# Tuning a nanobody against a short-chain dehydrogenase

The starting design is a 119-residue nanobody that rests all three of its binding loops (CDRs) on a short-chain dehydrogenase from an Actinomycetes bacterium. Every structure and outcome here is a computed prediction, and no binding has been measured.

Target: MPTLLTFGARNVGRVLARELARDGWNSAGVARMQMTGGSARRGMPTRGPWAAAAFATRALTQSVAAELRERNVHVALVIVDAIIESEKTADWLKGDPAEKSASMEEIARAIAYLHAQSPRAWTHELQLTPALETWVP

Starting design: QVQLVESGGGLVQAGGSLRLSCGASGTIDYIDKMGWYRQASGKQRELVASIWSDGLTTYADSVKGRFTISRDNAKNTVYLQMNSLKPEDTAVYYCKALSSDDMDVYSYWGQGTQVTVSS

Modelled complex:
Amino acid sequence: MPTLLTFGARNVGRVLARELARDGWNSAGVARMQMTGGSARRGMPTRGPWAAAAFATRALTQSVAAELRERNVHVALVIVDAIIESEKTADWLKGDPAEKSASMEEIARAIAYLHAQSPRAWTHELQLTPALETWVP
Amino acid sequence: QVQLVESGGGLVQAGGSLRLSCGASGTIDYIDKMGWYRQASGKQRELVASIWSDGLTTYADSVKGRFTISRDNAKNTVYLQMNSLKPEDTAVYYCKALSSDDMDVYSYWGQGTQVTVSS
């Protein structure tokens, strides 16, 4: 039975795990979802070292995916290219259009979709970008 | 550490104009959002205007049409052009900046600059 494992979990990963648990998921098993931000796809001015680390994570995720494919393990990278709405960011986002930030609920819904995918159509890389975010790779 | 330094405050007669500036110094790599807040004596601090690095702006209803926020991303500097000033615009104006990495967010406040509008 495939289950979700996440890498690089910090405050975002903890909040996301809570949202997935509400939907009956667990964080152990054969499926793995790596989370990162838009720095995995673009180098912004003054963010070179950060982007280098994110690109390295993306490369490692590809390598792990290739290694685990033979064991029927779905490994995916989920890129959330936005500020994510949370208790920590709520005051900052007040007054802005909702479509400027990412929703934890929508991210969890996307991960549930990836987890349900047949091996005939595994997604490796998924980018989630709110409608009012202007950067798209 | 990041320091925000406001300038441009002062005393002005009603109907006049002021331009506030706020520059960020220190080891800031990227600032996602900058804004201006104000606090009049005896009142809560309130948002005046904010601007994202991609140019999306938000204004308080009380200043729409009179105030214009802008920013220079290369200099990490935000500006507030205040026109048609009214006595009720009298307050301490604070600069605020939001910076985030992929996993966490950071907020910074300036020390404030006084704006006084006499009738």

Numbering runs sequentially along each chain, without an antibody scheme. CDR1 forms salt bridges to target Arg47 and Asp96, CDR2 lies against target Ile83, Leu93 and Lys100, and CDR3 stretches across target Trp50 and Trp92. Each trial mutates the working design, the best nanobody so far, and is compared with it.

## Trial 1: M103F

Binder Met103, in CDR3, touches only target Ala9. The M103F variant is predicted to bind about as strongly as the working design and is not kept. The ring reaches target Gly8, Ala9, Val12, Met35 and Ile84, a largely nonpolar patch, but these extra contacts bring no clear benefit.

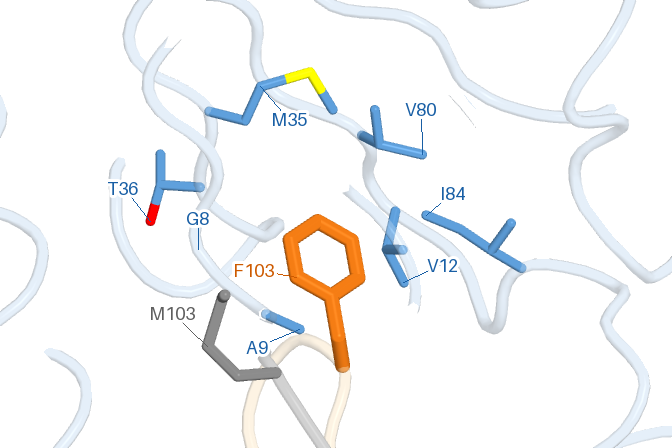
M103F near target Ala9, Val12, Met35 and Ile84, with the old side chain gray, the new one orange and target residues blue. Dashes in these pictures mark polar contacts in a single prediction; the text follows the consensus of the predictions, so the two can differ.

## Trial 2: D54Y/D104S

Binder Asp54, in CDR2, pairs with target Lys100 and hydrogen-bonds to Thr134, though it lies near the like-charged Glu133. Binder Asp104, in CDR3, pairs with target Lys88. If D54Y/D104S were made, binding would probably be severely compromised, so both mutations are dropped. No reliable binding pose emerges. Removing two salt bridges is a plausible cause, but this trial cannot apportion the blame.

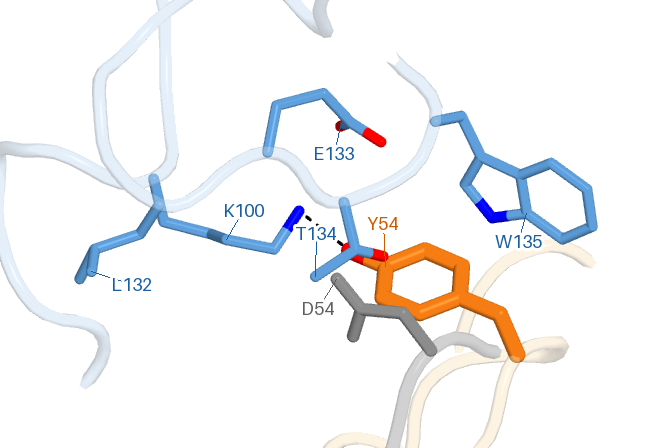
D54Y beside target Lys100, Glu133 and Thr134.

## Trial 3: T58K/L98I

Binder Thr58, in CDR2, hydrogen-bonds to target Asp96, while binder Leu98, in CDR3, rests on target Trp92. The T58K/L98I variant's predicted grip is looser, and it is set aside. Ile98 still meets the tryptophan, but Lys58 lies against target Gly95 without pairing with Asp96. The lost hydrogen bond may matter, although either mutation could be responsible.

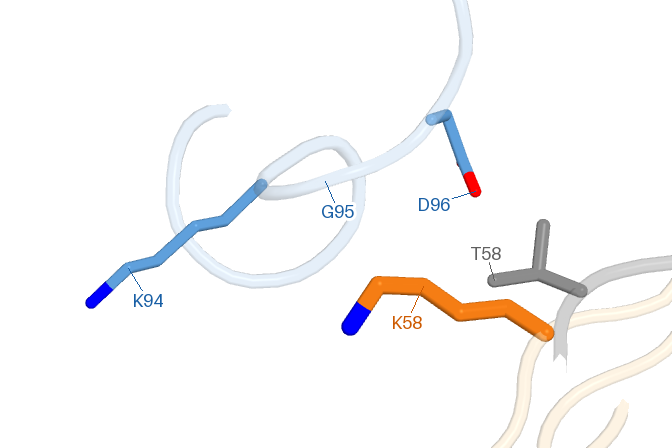
T58K beside target Lys94, Gly95 and Asp96.

## Trial 4: D54L

Binder Asp54, the partner of target Lys100 and Thr134, now changes alone. With D54L, predicted binding falls sharply, and the aspartate stays. Again the nanobody finds no dependable pose. Leucine can make neither the salt bridge nor the hydrogen bond, which suggests that these polar contacts help anchor CDR2.

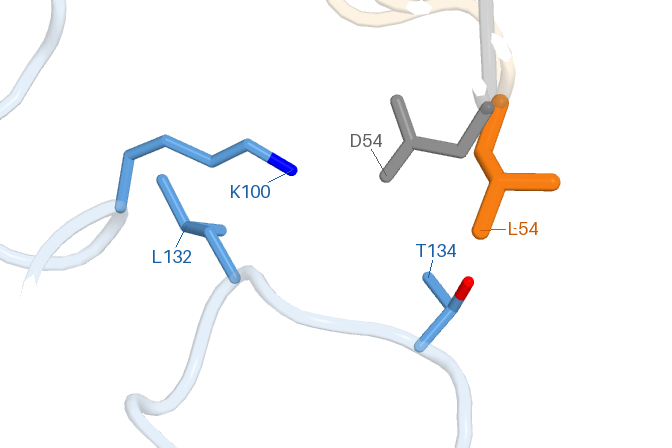
D54L beside target Lys100, Leu132 and Thr134.

## Trial 5: D101P

Binder Asp101, in CDR3, lies against target Trp50. D101P renders the nanobody a stronger binder in the model and joins the working design. Proline contacts target Arg47 as well as Trp50, and its backbone hydrogen-bonds to Ser39. Nearby, binder Ser99 gains a hydrogen bond to target Arg47, while binder Ser100 loses one and Asp104 loses its salt bridge. A compact, uncharged residue probably suits the tryptophan's surface better than a carboxylate does.

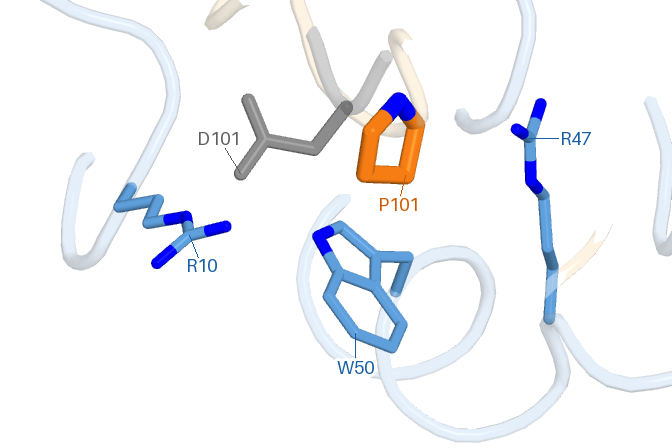
D101P beside target Arg47 and Trp50.

## Trial 6: Y30W

Binder Tyr30, in CDR1, lies on target Met44 and Arg47 and makes backbone hydrogen bonds to Thr46 and Arg47. The Y30W variant is expected to bind about as well as the working design, which keeps its tyrosine. Tryptophan preserves these contacts and adds target Pro45. Either ring apparently covers this loop adequately, and the backbone bonds need no particular side chain.

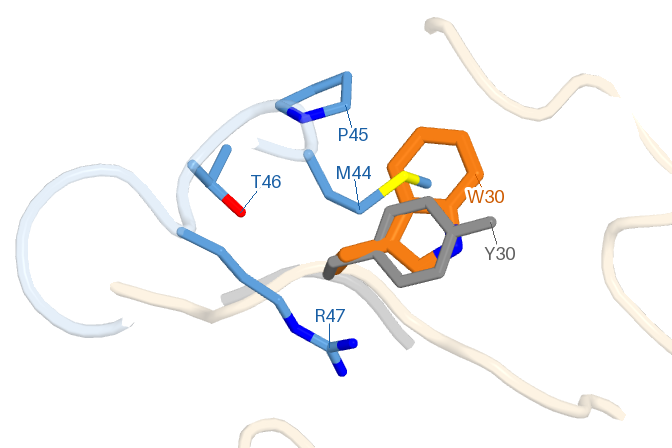
Y30W beside target Met44, Pro45, Thr46 and Arg47.

## Trial 7: K96M/P101T

In CDR3, binder Lys96 touches target Trp92, and binder Pro101 contacts target Ser39, Arg47 and Trp50. Making K96M/P101T would probably leave binding little changed, and neither mutation is adopted. Met96 has no lasting target contact, while Thr101 rests on target Trp50 and hydrogen-bonds to it. Threonine may be another suitably small, uncharged residue, though the two mutations could offset each other.

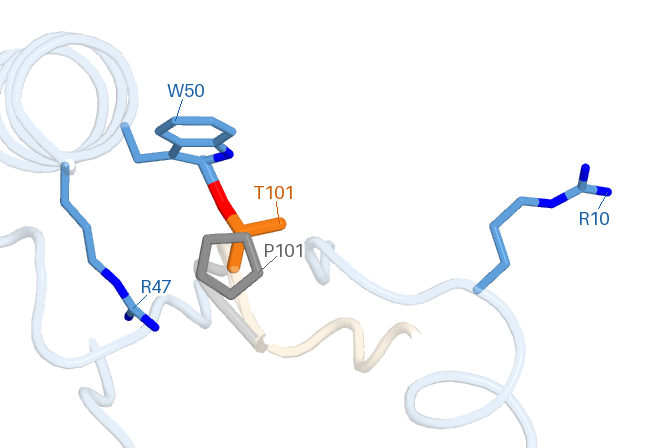
P101T beside target Arg47 and Trp50.

## Trial 8: D29F

Binder Asp29, in CDR1, touches target Trp50 in the working design. The D29F variant's computed grip is tighter, so the mutation is carried forward. Phe29 only grazes target Thr46, and its own contacts do not explain the gain. Binder Tyr106 now settles against target Trp50, hinting at an indirect effect.

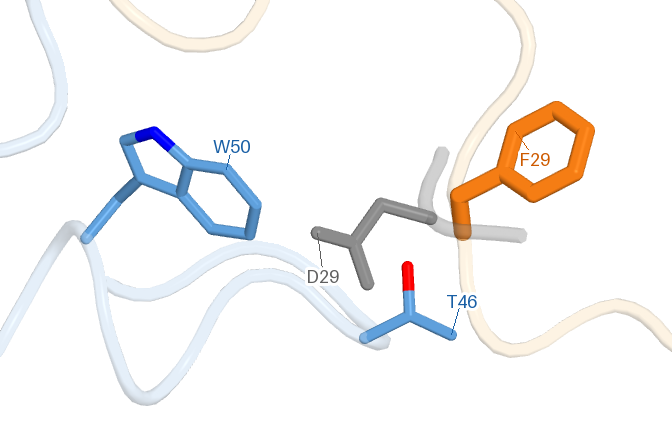
D29F near target Thr46 and Trp50.

## Trial 9: D32N/T58S

Binder Asp32, in CDR1, forms a salt bridge with target Arg47. Binder Thr58 touches target Gly95 and hydrogen-bonds to Asp96. With D32N/T58S, predicted binding goes down, and the pair is discarded. Asn32 hydrogen-bonds to the arginine and touches target Ile83, but lacks the charge, while Ser58 hardly reaches its partners. Binder Asp102 also loses its hold on target Gly37, Gly38 and Ser39. Any of these losses could contribute.

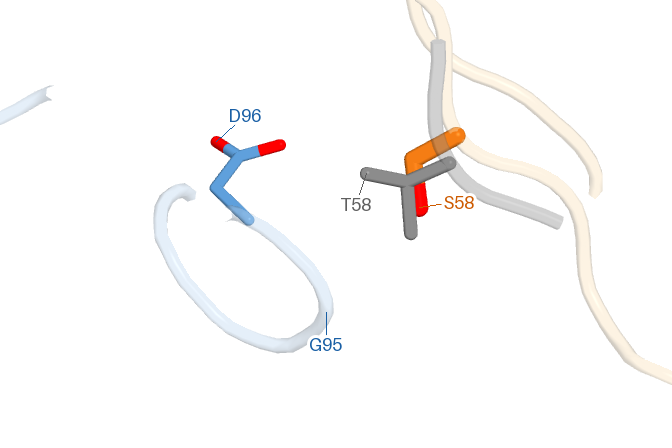
T58S beside target Gly95 and Asp96.

## Trial 10: K33M

Binder Lys33, in CDR1, lies on target Trp92, hydrogen-bonds to its backbone and pairs with Asp96. K33M makes the nanobody a much weaker binder in the model and is rejected. Methionine retains only the packing on Trp92, and the whole pose shifts. The lysine's charged tip probably holds the nanobody in register, which a nonpolar chain of similar length cannot do.

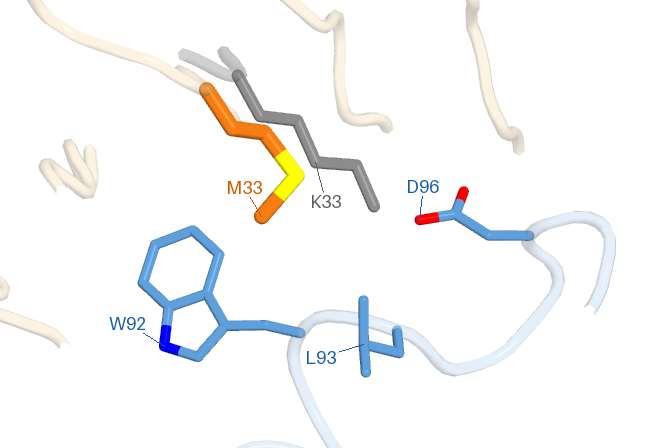
K33M beside target Trp92, Leu93 and Asp96.

## Trial 11: P101F

Binder Pro101 sits against target Arg47 and Trp50. The P101F variant is predicted to bind less strongly, so proline remains. Phenylalanine touches only the tryptophan, and neighboring binder Asp102 loses its contacts with target Gly37 to Ser39. The ring may be too bulky for a site that accommodates proline or threonine.

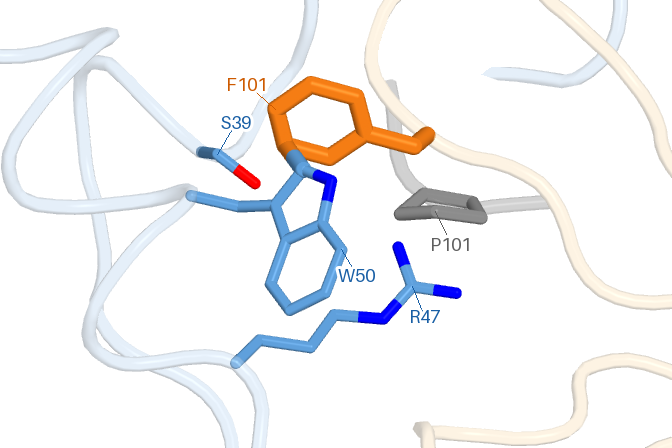
P101F beside target Ser39, Arg47 and Trp50.

## Trial 12: L98I

Binder Leu98 now touches both Ile83 and Trp92 of the target. If L98I were made alone, binding would probably suffer, and it is not retained. Isoleucine keeps only the Trp92 contact, and binder Asp102 again loses its hold. Branching closer to the backbone may fit this spot less well, which could also account for part of the decline in trial 3.

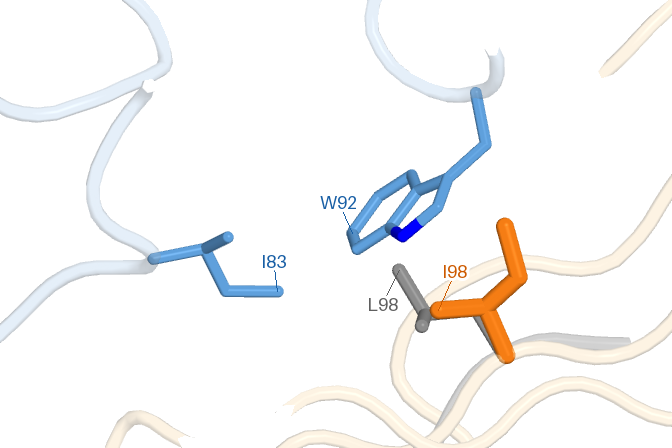
L98I beside target Ile83 and Trp92.

## Trial 13: S99E

Binder Ser99, in CDR3, hydrogen-bonds to target Arg47. The S99E variant's modelled grip is looser, and the serine stays. Despite its complementary charge, glutamate makes no persistent contact with the target, perhaps because it is too long to meet the arginine. Binder Asp102 trades its usual contacts for a hydrogen bond to the backbone of target Gly37.

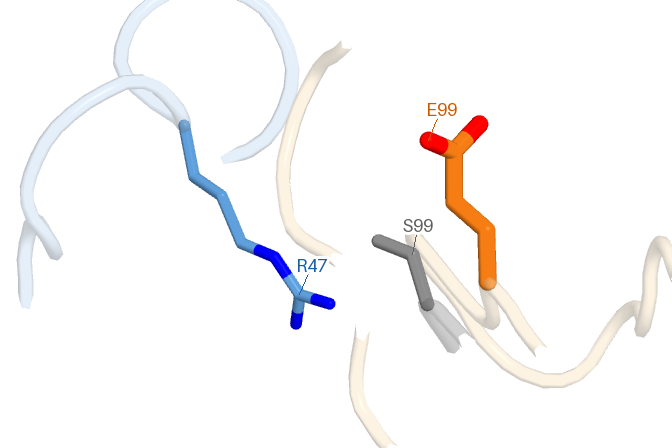
S99E beside target Arg47.

## Trial 14: K96R/M103F

Binder Lys96 now pairs with target Asp91 and rests on Trp92, while binder Met103 touches target Met35, Thr36 and Ile84. With K96R/M103F, predicted binding goes up, and both mutations enter the working design. Arginine preserves the lysine's contacts. Phenylalanine keeps the methionine's and adds target Ala9, Val12, Gly37 and Val80. Fuller nonpolar packing is a tempting explanation, but M103F alone made little difference in trial 1, so the arginine or the intervening mutations may matter too.

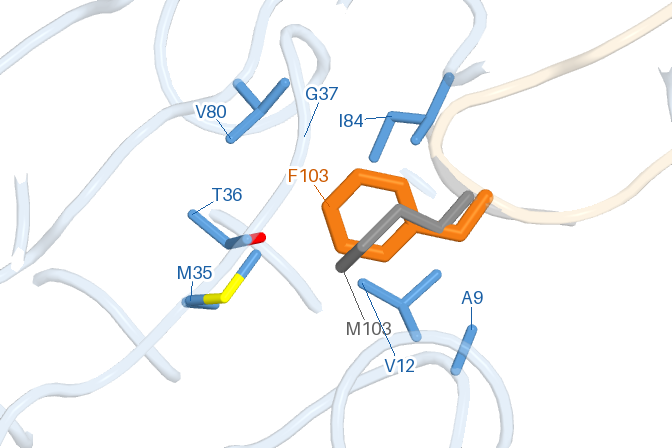
M103F among target Ala9, Val12, Met35, Val80 and Ile84.

## Trial 15: L56F

Binder Leu56, in CDR2, lies on target Pro97 and Lys100. L56F renders the nanobody a weaker binder in the model and is left out. The ring adds target Leu132, but binder Asp54 now lies close to the like-charged target Glu133, and binder Ser99 and Asp102 lose hydrogen bonds. The extra bulk may disturb the fit elsewhere.

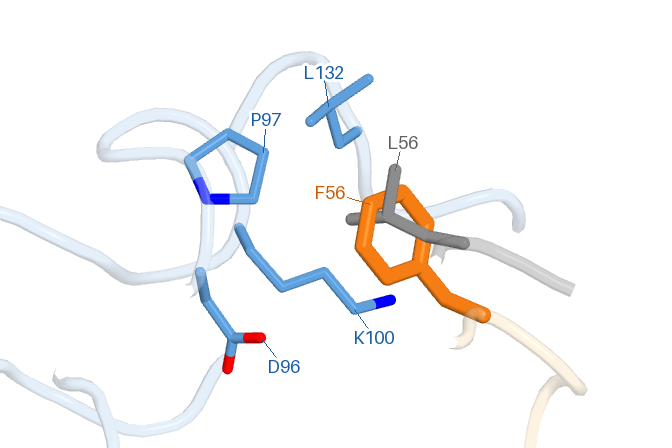
L56F beside target Pro97, Lys100 and Leu132.

## What the target wants from a binder

The best design carries D29F/K96R/D101P/M103F. It is predicted to bind far better than the starting design, although confidence in its modelled interface is only moderate.

Final design: QVQLVESGGGLVQAGGSLRLSCGASGTIFYIDKMGWYRQASGKQRELVASIWSDGLTTYADSVKGRFTISRDNAKNTVYLQMNSLKPEDTAVYYCRALSSPDFDVYSYWGQGTQVTVSS

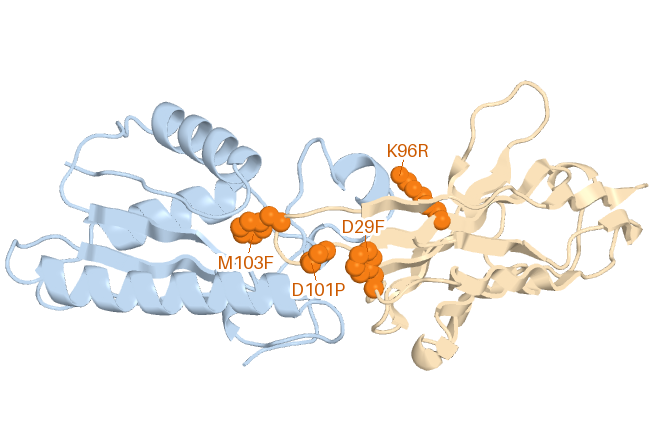
The final complex, with the target pale blue, the binder pale orange and side chains that differ from the start as orange spheres.

The predictions favor charged anchors above all: binder Lys33 against target Trp92 and Asp96, and binder Asp54 against target Lys100 and Thr134. They also support keeping binder Asp32 and Ser99 on target Arg47, and binder Thr58 on target Asp96, though positions 32 and 58 were changed only alongside another mutation. Binder Trp52 and Asp102 make extensive contacts but were never varied.

Around these polar contacts, the target appears to prefer a compact, uncharged residue at binder position 101, leucine at 56 and 98, and either tyrosine or tryptophan at 30. Phenylalanine is favored at 29, for unclear reasons. Binder Phe103, in the nonpolar patch around target Val12, Met35 and Ile84, is favored together with Arg96, which pairs with target Asp91.

The predictions argue against removing the charge at binder position 33 or 54, placing bulky rings at 56 or 101, and introducing glutamate at 99. Added contacts or an opposite charge nearby seem to help only when the side chain fits without unsettling the rest of the interface.